# Tuning an antibody against acylphosphatase

A histidine sits at the end of a helix in *Burkholderia lata* acylphosphatase, on the edge of a patch of charged and nonpolar side chains. Here we follow mutants of an antibody Fv modelled against that patch. Every structure and binding effect is a computer prediction, not a measurement.

Target: MSRNELDERIETYYVRVRGVVQGVGFRHATVREAHALKLRGWVANLEDGTVEAMIQGSGAQIDRMLAWLRHGPPAARVTEVTFEERQTERRFERFQQQ

Starting Fv: VH: QVQLQESGPGLVKPSETLSLTCTVSGFSITFDMWHWVRQAPGKGLEWLGVIGLRGRAYYNTPFTSRLTISVDTSKNQFSLKLSSVTAADTAVYYCARYYEPNGFHWGQGTLVTVSS VL: EIVLTQSPDFQSVTPKEKVTITCRASQSVGSPLHWYQQKPDQSPKLLIKHASTLQSGIPSRFSGSGSGTDFTLTINSLEAEDAATYYCQQESGYPLTFGQGTKLEIK

Computed backbone of the complex, before any changes:
């Protein structure tokens, strides 16, 4: 693995966000942040009150997104972000709210 | 609220390793991205690199062979090691937190002089 | 790497004049372009974020504009306390880069 993770290798991560994260504009803000970071994938609410996302991009883009998700938008109170790499050849064309 | 304090030797001999630590208080280092930036006397700001919550570091291109950034979550600290220093590495070194609404939140900076 | 080139490098300015500092990027940055003020022996201070958004607590005489590759910081009616060095910084991607700086002095 390169010491410098600025290479263009594409990674895909499934992410789960817990806390006060629904009804606070979380998904909308996530889409805007993903567009700013040039990430692809999607974000959705789950019935248990959490937010899930699939994020795809370079390692650096993903690290920046994970850091943002720990905060969320101003109205959110994030208590936990968990993530797991997914091995896939699928390439998302955009980042969408679902 | 969030405070960042650089610490380490102010004088380093040429060819040795410059080593600095940033102690973060008022906020958990497991959030956000943690940066090092330096400024040589009378010169501009130069981004050195960053480390994130996965423990991966990303370095500015000139420093990829000499620079290591690491994090110690148990001490709420992150560190910089720059090997094989020369006089050109004399600078004020800043640690910084980036948080989008506020931009960079800078430490006070610490001058490191490379001299025999 | 996105190189940011500021103009001018140095300017001596009379109080109450309008000052314009430019920042040109070697490739498109979009809107994550920020401006900092730095006074001697101090850490940089954020003035403008995302090209045009004034940071809280910063006087309204400061403004920013631009997108893509061409950005401008304007000080409308310069005050003596504005003597400082100014830097643009891009956050579009790593490595993060700064312009070389523009030093303003009061005549």
């Amino acid at each position: 693995m390169s010491r410098n993770e600025l290479d263009e290798r594409i990674e895909t991560y499934y992410v789960r966000v817990r806390g006060v994260v629904q009804g606070v504009g979380f998904r909308h803000a996530t889409v805007r942040e993903a567009h700013a970071l040039k990430l692809r994938g999607w974000v959705a609410n789950l019935e248990d009150g959490t937010v899930e996302a699939m994020i795809q991009g370079s390692g650096a883009q993903i690290d920046r997104m994970l850091a943002w998700l720990r905060h969320g938008p101003p109205a959110a109170r994030v208590t936990e972000v968990t993530f797991e790499e997914r091995q896939t050849e699928r390439r998302f064309e955009r980042f969408q709210q679902q | 609220q969030v405070q960042l304090q650089e610490s380490g030797p102010g004088l380093v001999k040429p060819s040795e390793t410059l080593s600095l630590t940033c102690t973060v208080s008022g906020f958990s280092i497991t959030f956000d991205m943690w940066h090092w930036v330096r400024q040589a006397p009378g010169k501009g700001l130069e981004w050195l690199g960053v480390i994130g919550l996965r423990g991966r570091a990303y370095y500015n291109t000139p420093f990829t062979s000499r620079l290591t950034i690491s994090v110690d979550t148990s001490k709420n600290q992150f560190s910089l090691k720059l090997s094989s220093v020369t006089a050109a590495d004399t600078a004020v070194y800043y640690c910084a937190r980036y948080y989008e609404p506020n931009g960079f939140h800078w430490g006070q900076g610490t001058l490191v002089t490379v001299s025999s | 790497e996105i190189v940011l080139t500021q103009s001018p490098d140095f300017q001596s300015v009379t109080p109450k004049e309008k000052v314009t500092i430019t920042c040109r990027a070697s490739q498109s940055v979009g809107s994550p372009l920020h401006w900092y003020q730095q006074k001697p022996d101090q850490s940089p201070k954020l003035l403008i974020k995302h090209a045009s958004t004034l940071q809280s607590g910063i006087p309204s005489r400061f403004s920013g504009s631009g997108s893509g590759t061409d950005f401008t910081l304007t000080i409308n009616s310069l005050e003596a306390e504005d003597a400082a060095t100014y830097y643009c910084q891009q956050e579009s991607g790593y490595p993060l880069t700064f312009g070389q700086g523009t030093k303003l002095e009061i005549k």

Numbering is sequential along each chain. Antibody residues carry VH or VL, and unprefixed residues are the target's. Each mutant is built on and compared with the baseline, the best design so far.

## VH Y99G

Q: VH Y99, in CDR-H3, rests against H71. Does the glycine mutant hold on as well?

A: No, its predicted grip is weaker, so the baseline stays. Glycine makes no lasting contact, suggesting that a side chain reaching H71 helps.

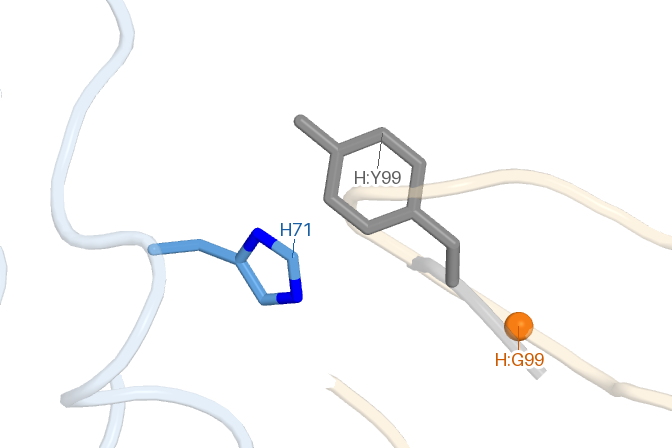
VH Y99G beside H71, with the old side chain gray, the new orange and the target blue. Each close-up shows one of several predicted models, with close polar atoms joined by dashes; some don't hold up in repeat predictions, and the text doesn't count them.

## VH F31L + VH M33S

Q: In CDR-H1, VH F31 touches R70, and VH M33 touches D63 and A67. Should this mutant bind worse?

A: Yes, far worse in the prediction, and it is dropped. No reliable pose emerges, and the two mutations' effects cannot be separated here.

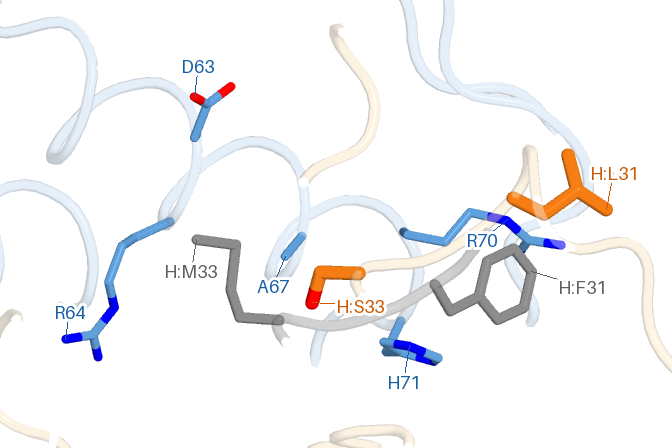
VH F31L + VH M33S with D63, A67 and R70.

## VH M33P + VL Y94F

Q: VH M33 lies against D63 and A67, and VL Y94, in CDR-L3, against L6, A60 and R64. Which way does binding move?

A: Predicted binding falls sharply, so the baseline stands. The modelled complex is too uncertain to show why.

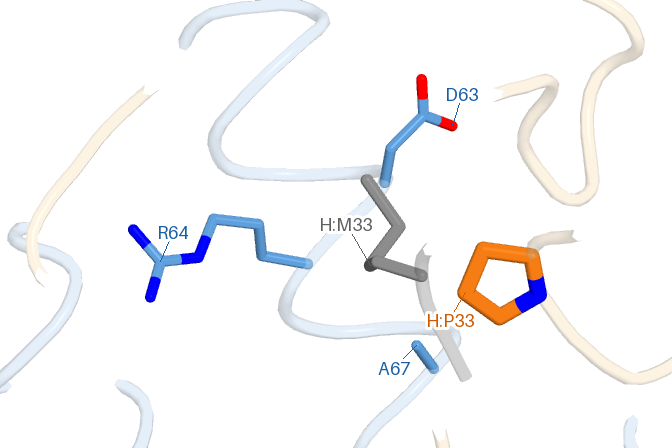
VH M33P with D63, R64 and A67.

## VH Y99R + VL S92D

Q: VH Y99 leans on H71, while VL S92, in CDR-L3, grazes K38 and R64. Is the hold as good after both mutations?

A: Yes, it is predicted to be slightly better, and both are kept. VH R99 adds a hydrogen bond to the H71 contact, and VL D92 forms a salt bridge with K38. Either could explain the gain.

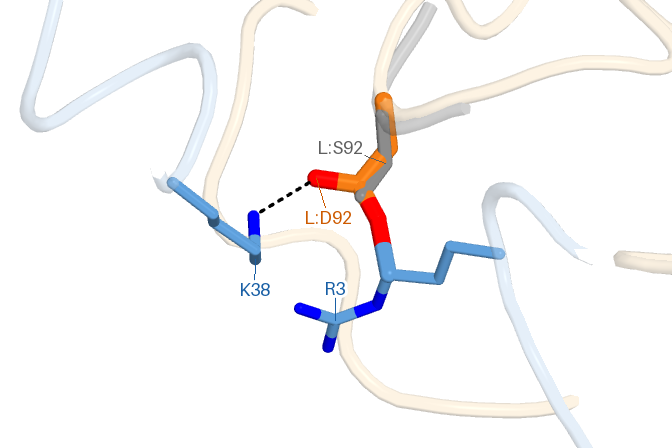
VL S92D with R3 and K38.

## VH M33Q + VL S28W

Q: VH M33 now touches D63, R64 and A67, while VL S28, in CDR-L1, has no stable target partner. Should we expect weaker binding?

A: Yes, computed binding is weaker, and neither is kept. VH Q33 retains R64 and A67 but loses D63, and VL W28 finds no partner. A polar amide may suit this helix face less well than methionine.

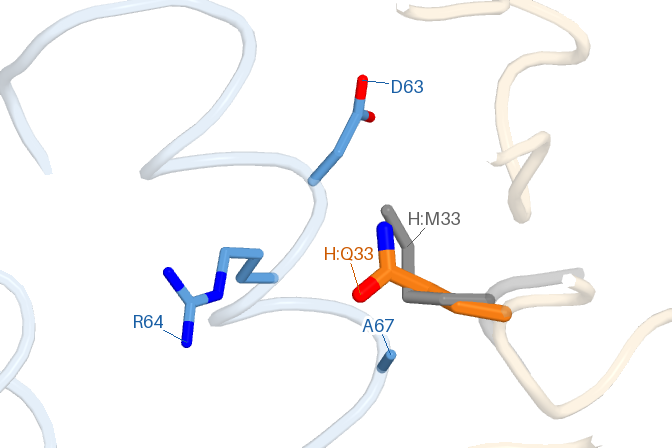
VH M33Q with D63, R64 and A67.

## VH F31W + VL V29Q

Q: VH F31 meets R70, and VL V29, in CDR-L1, makes no consistent contact. Does binding go up or down?

A: Neither: the prediction is about level, and the baseline stays. VH W31 reaches T79 as well as R70, without evident benefit, while VL Q29 remains uninvolved.

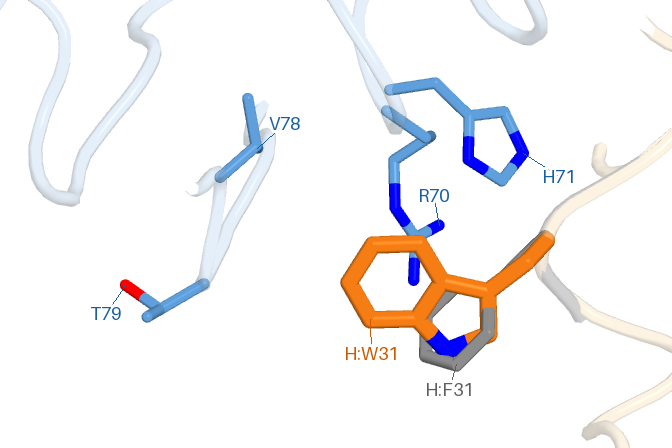
VH F31W with R70 and T79.

## VH R54Y

Q: VH R54, in CDR-H2, forms salt bridges with E11 and D63, hydrogen-bonds to Y13 and the G59 backbone, and lies against L66 and F83. Does tyrosine hold on as well?

A: No, the modelled hold weakens, so arginine stays. VH Y54 touches L66 and F83 and hydrogen-bonds to D63, but a neutral ring probably cannot replace a positive charge between acidic residues.

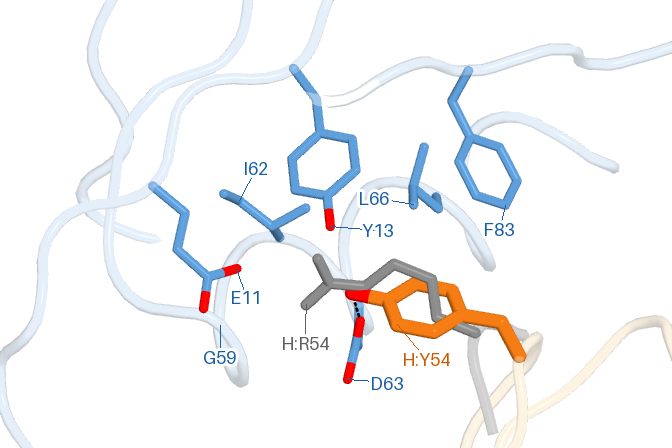
VH R54Y with E11, Y13, D63, L66 and F83.

## VH Y58N

Q: VH Y58, in CDR-H2, nestles against L6, G59, A60 and D63, hydrogen-bonding to D63 and the G59 and A60 backbone. Should asparagine bind worse?

A: Yes, it is predicted to be much worse and is discarded. There is no dependable pose to inspect, but asparagine is plausibly too short to do the ring's work.

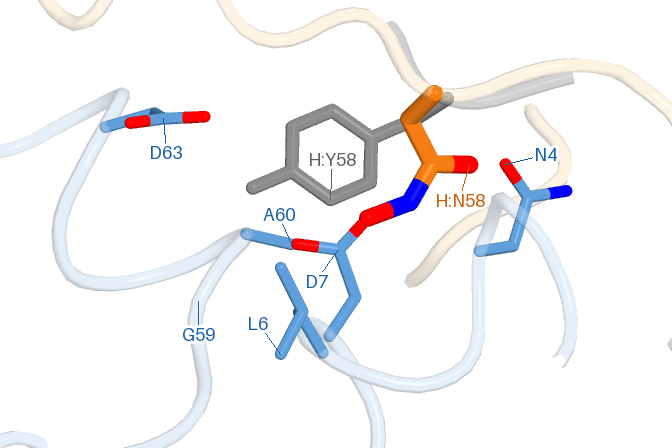
VH Y58N with L6, G59, A60 and D63.

## VL D92G + VL Y94F

Q: VL D92 pairs with K38, and VL Y94 touches L6, A60 and R64. In which direction does binding shift?

A: Downward in the prediction, so the baseline remains. VL G92 only brushes R64, and VL F94 keeps A60 and R64 but loses L6. The missing salt bridge is a plausible cause.

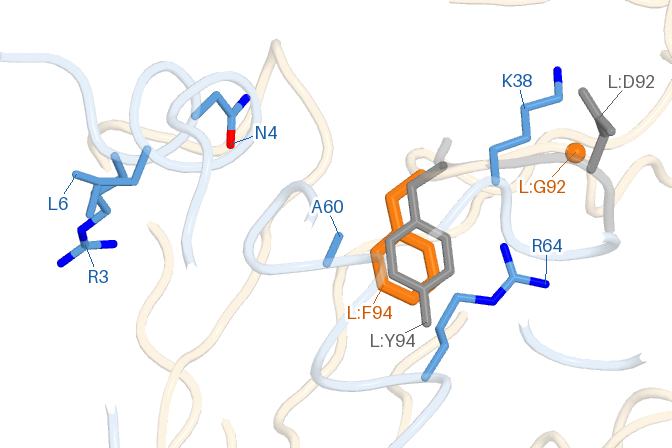
VL D92G + VL Y94F with L6, K38, A60 and R64.

## VL P32R

Q: VL P32, in CDR-L1, has no lasting contact with the target. Does the arginine mutant hold on as firmly?

A: Yes, its predicted hold is firmer, making it the new baseline. VL R32 forms a salt bridge with E33 and touches A36. That apparently outweighs the nearby positive charge of R64 and the loss of the salt bridge between VL E91 and R64.

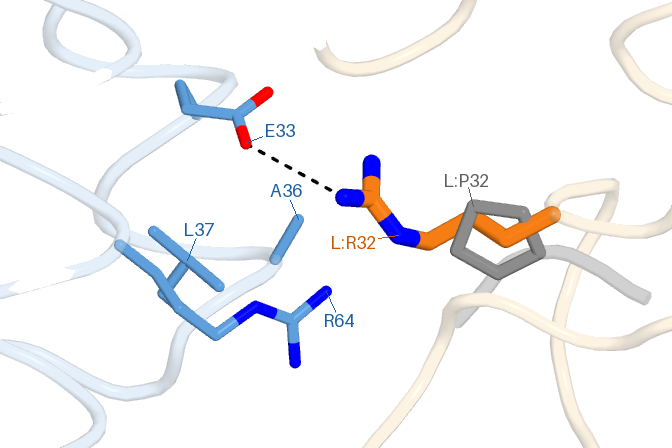
VL P32R with E33, A36 and R64.

## VH R54Y + VL R32Q

Q: VH R54 pairs with E11 and D63, and VL R32 with E33. Should replacing both weaken binding?

A: Yes, the predicted loss is large, and both arginines stay. VH Y54 contacts only F83, and VL Q32 skims A36. Giving up salt bridges at both acidic spots likely explains the drop.

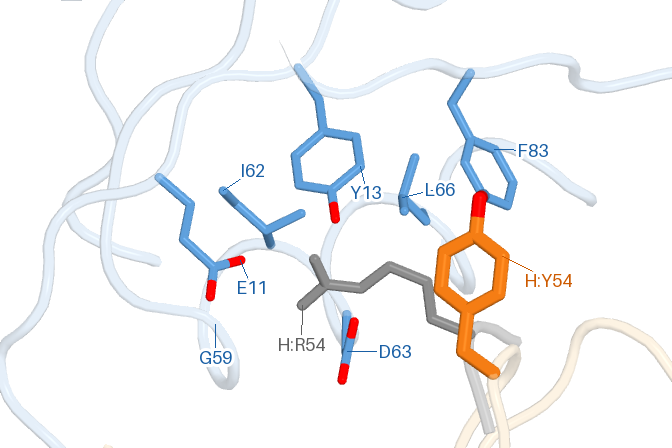
VH R54Y with E11, D63 and F83.

## VH Y58L + VH R99D

Q: VH Y58 hydrogen-bonds to G59, A60 and D63, and VH R99 to H71. Where does binding go?

A: Computed binding declines, and the mutant is dropped. VH L58 touches only N4, and VH D99 scarcely reaches H71. Both lose their hydrogen bonds, so either could be responsible.

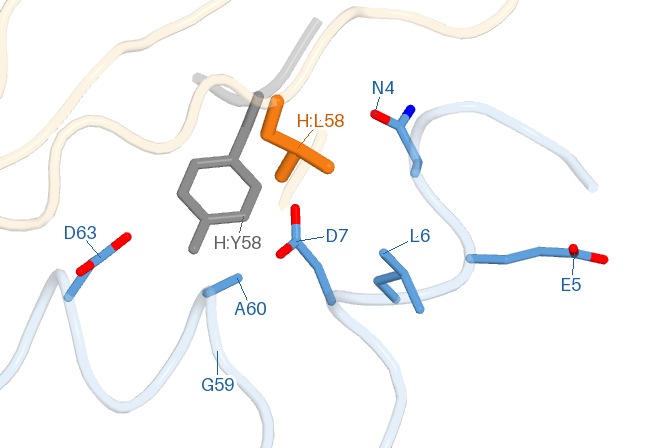
VH Y58L with N4, G59, A60 and D63.

## VH D32T

Q: VH D32, in CDR-H1, sits against H71 and hydrogen-bonds to it. Does threonine preserve the hold?

A: No, it is expected to hold less well, so aspartate stays. VH T32 only grazes A67 and H71, and VH R99 also loses its hydrogen bond to H71. Aspartate may help organize this corner.

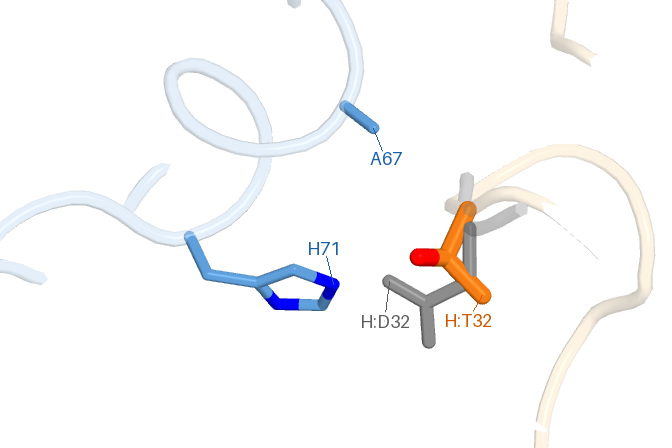
VH D32T with A67 and H71.

## VH F31L + VL E91G

Q: VH F31 touches R70, and VL E91, in CDR-L3, hydrogen-bonds through its backbone to R64. Should this mutant fall below the baseline?

A: No, it is predicted to bind better, and both mutations are kept. VH L31 and VL G91 preserve those contacts, and VH M33 regains R64, although VH D32 loses its hydrogen bond to H71. The contacts do not clearly explain the gain or single out either mutation.

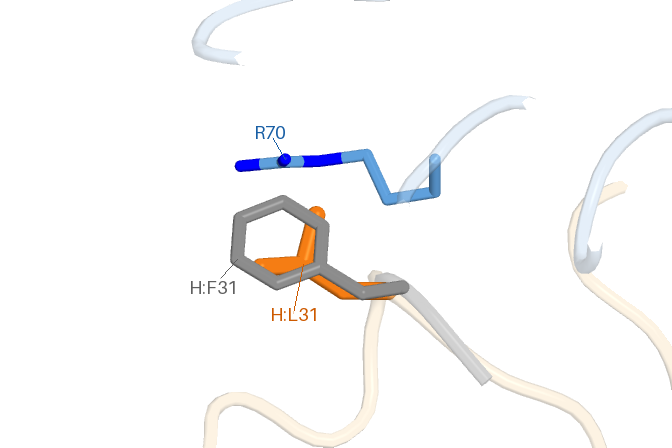
VH F31L with R70.

## VH M33P + VL Y94F on the updated baseline

Q: VH M33 covers D63, R64 and A67, and VL Y94 covers L6, A60 and R64. Which way does binding move?

A: Steeply down in the prediction, leaving the baseline unchanged. VH P33 loses R64, VL F94 adds Q61, and VH Y58 loses its hydrogen bonds to the target backbone. Proline may distort CDR-H1 and unsettle its neighbours.

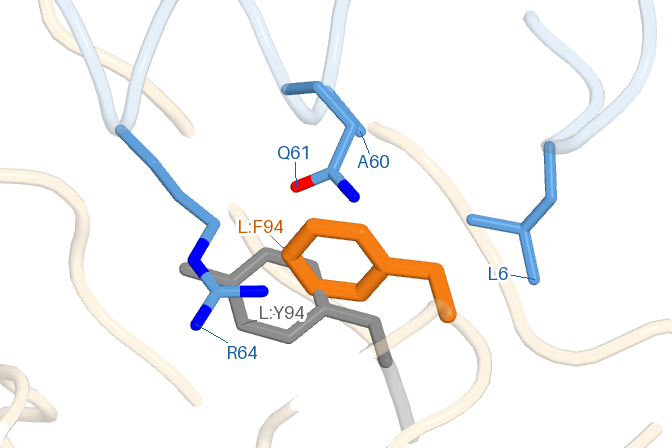
VL Y94F with L6, A60, Q61 and R64.

## VL Y94F

Q: VL Y94 rests on L6, A60 and R64. Does the Fv hold on as well without this hydroxyl?

A: Yes, about as well by prediction, so the baseline stays. VL F94 touches the same residues, suggesting that the ring suffices. This points to VH M33P as the main cause of the previous loss.

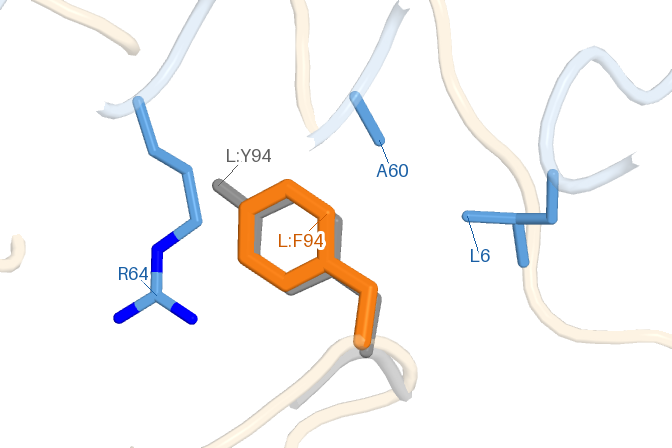
VL Y94F with L6, A60 and R64.

## The final design

The best design carries VH F31L + VH Y99R + VL P32R + VL E91G + VL S92D and is predicted to bind far better than the start.

Final Fv: VH: QVQLQESGPGLVKPSETLSLTCTVSGFSITLDMWHWVRQAPGKGLEWLGVIGLRGRAYYNTPFTSRLTISVDTSKNQFSLKLSSVTAADTAVYYCARYREPNGFHWGQGTLVTVSS VL: EIVLTQSPDFQSVTPKEKVTITCRASQSVGSRLHWYQQKPDQSPKLLIKHASTLQSGIPSRFSGSGSGTDFTLTINSLEAEDAATYYCQQGDGYPLTFGQGTKLEIK

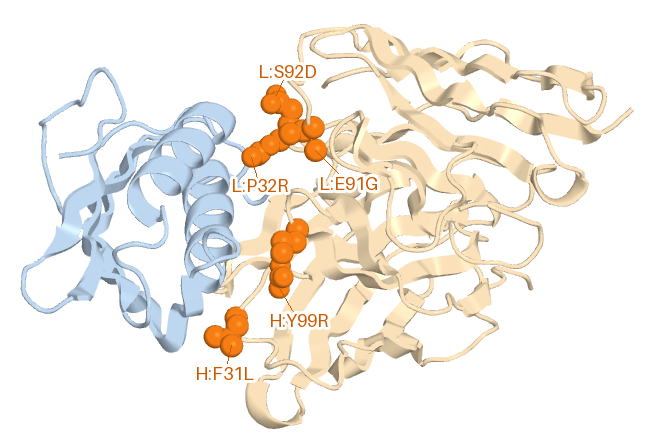
The final complex, with the target pale blue, the Fv pale orange and side chains that differ from the start as orange spheres.

## What this target wants

The predictions favor a core built on CDR-H2: arginine at VH 54 between E11 and D63, and tyrosine at VH 58 hydrogen-bonding around G59, A60 and D63. Beside them, flexible, nonpolar methionine at VH 33 appears to suit the helix face at A67.

Around that core, they favor complementary charges: arginine at VL 32 for E33 and, less certainly, aspartate at VL 92 for K38. Near H71, they prefer aspartate at VH 32 and a large side chain such as arginine at VH 99. Leucine at VH 31 and glycine at VL 91 do well as a pair, and either tyrosine or phenylalanine serves at VL 94.

For predicted binding, avoid neutralizing VH 54, shortening VH 58 or VH 99, and putting proline or a polar side chain at VH 33.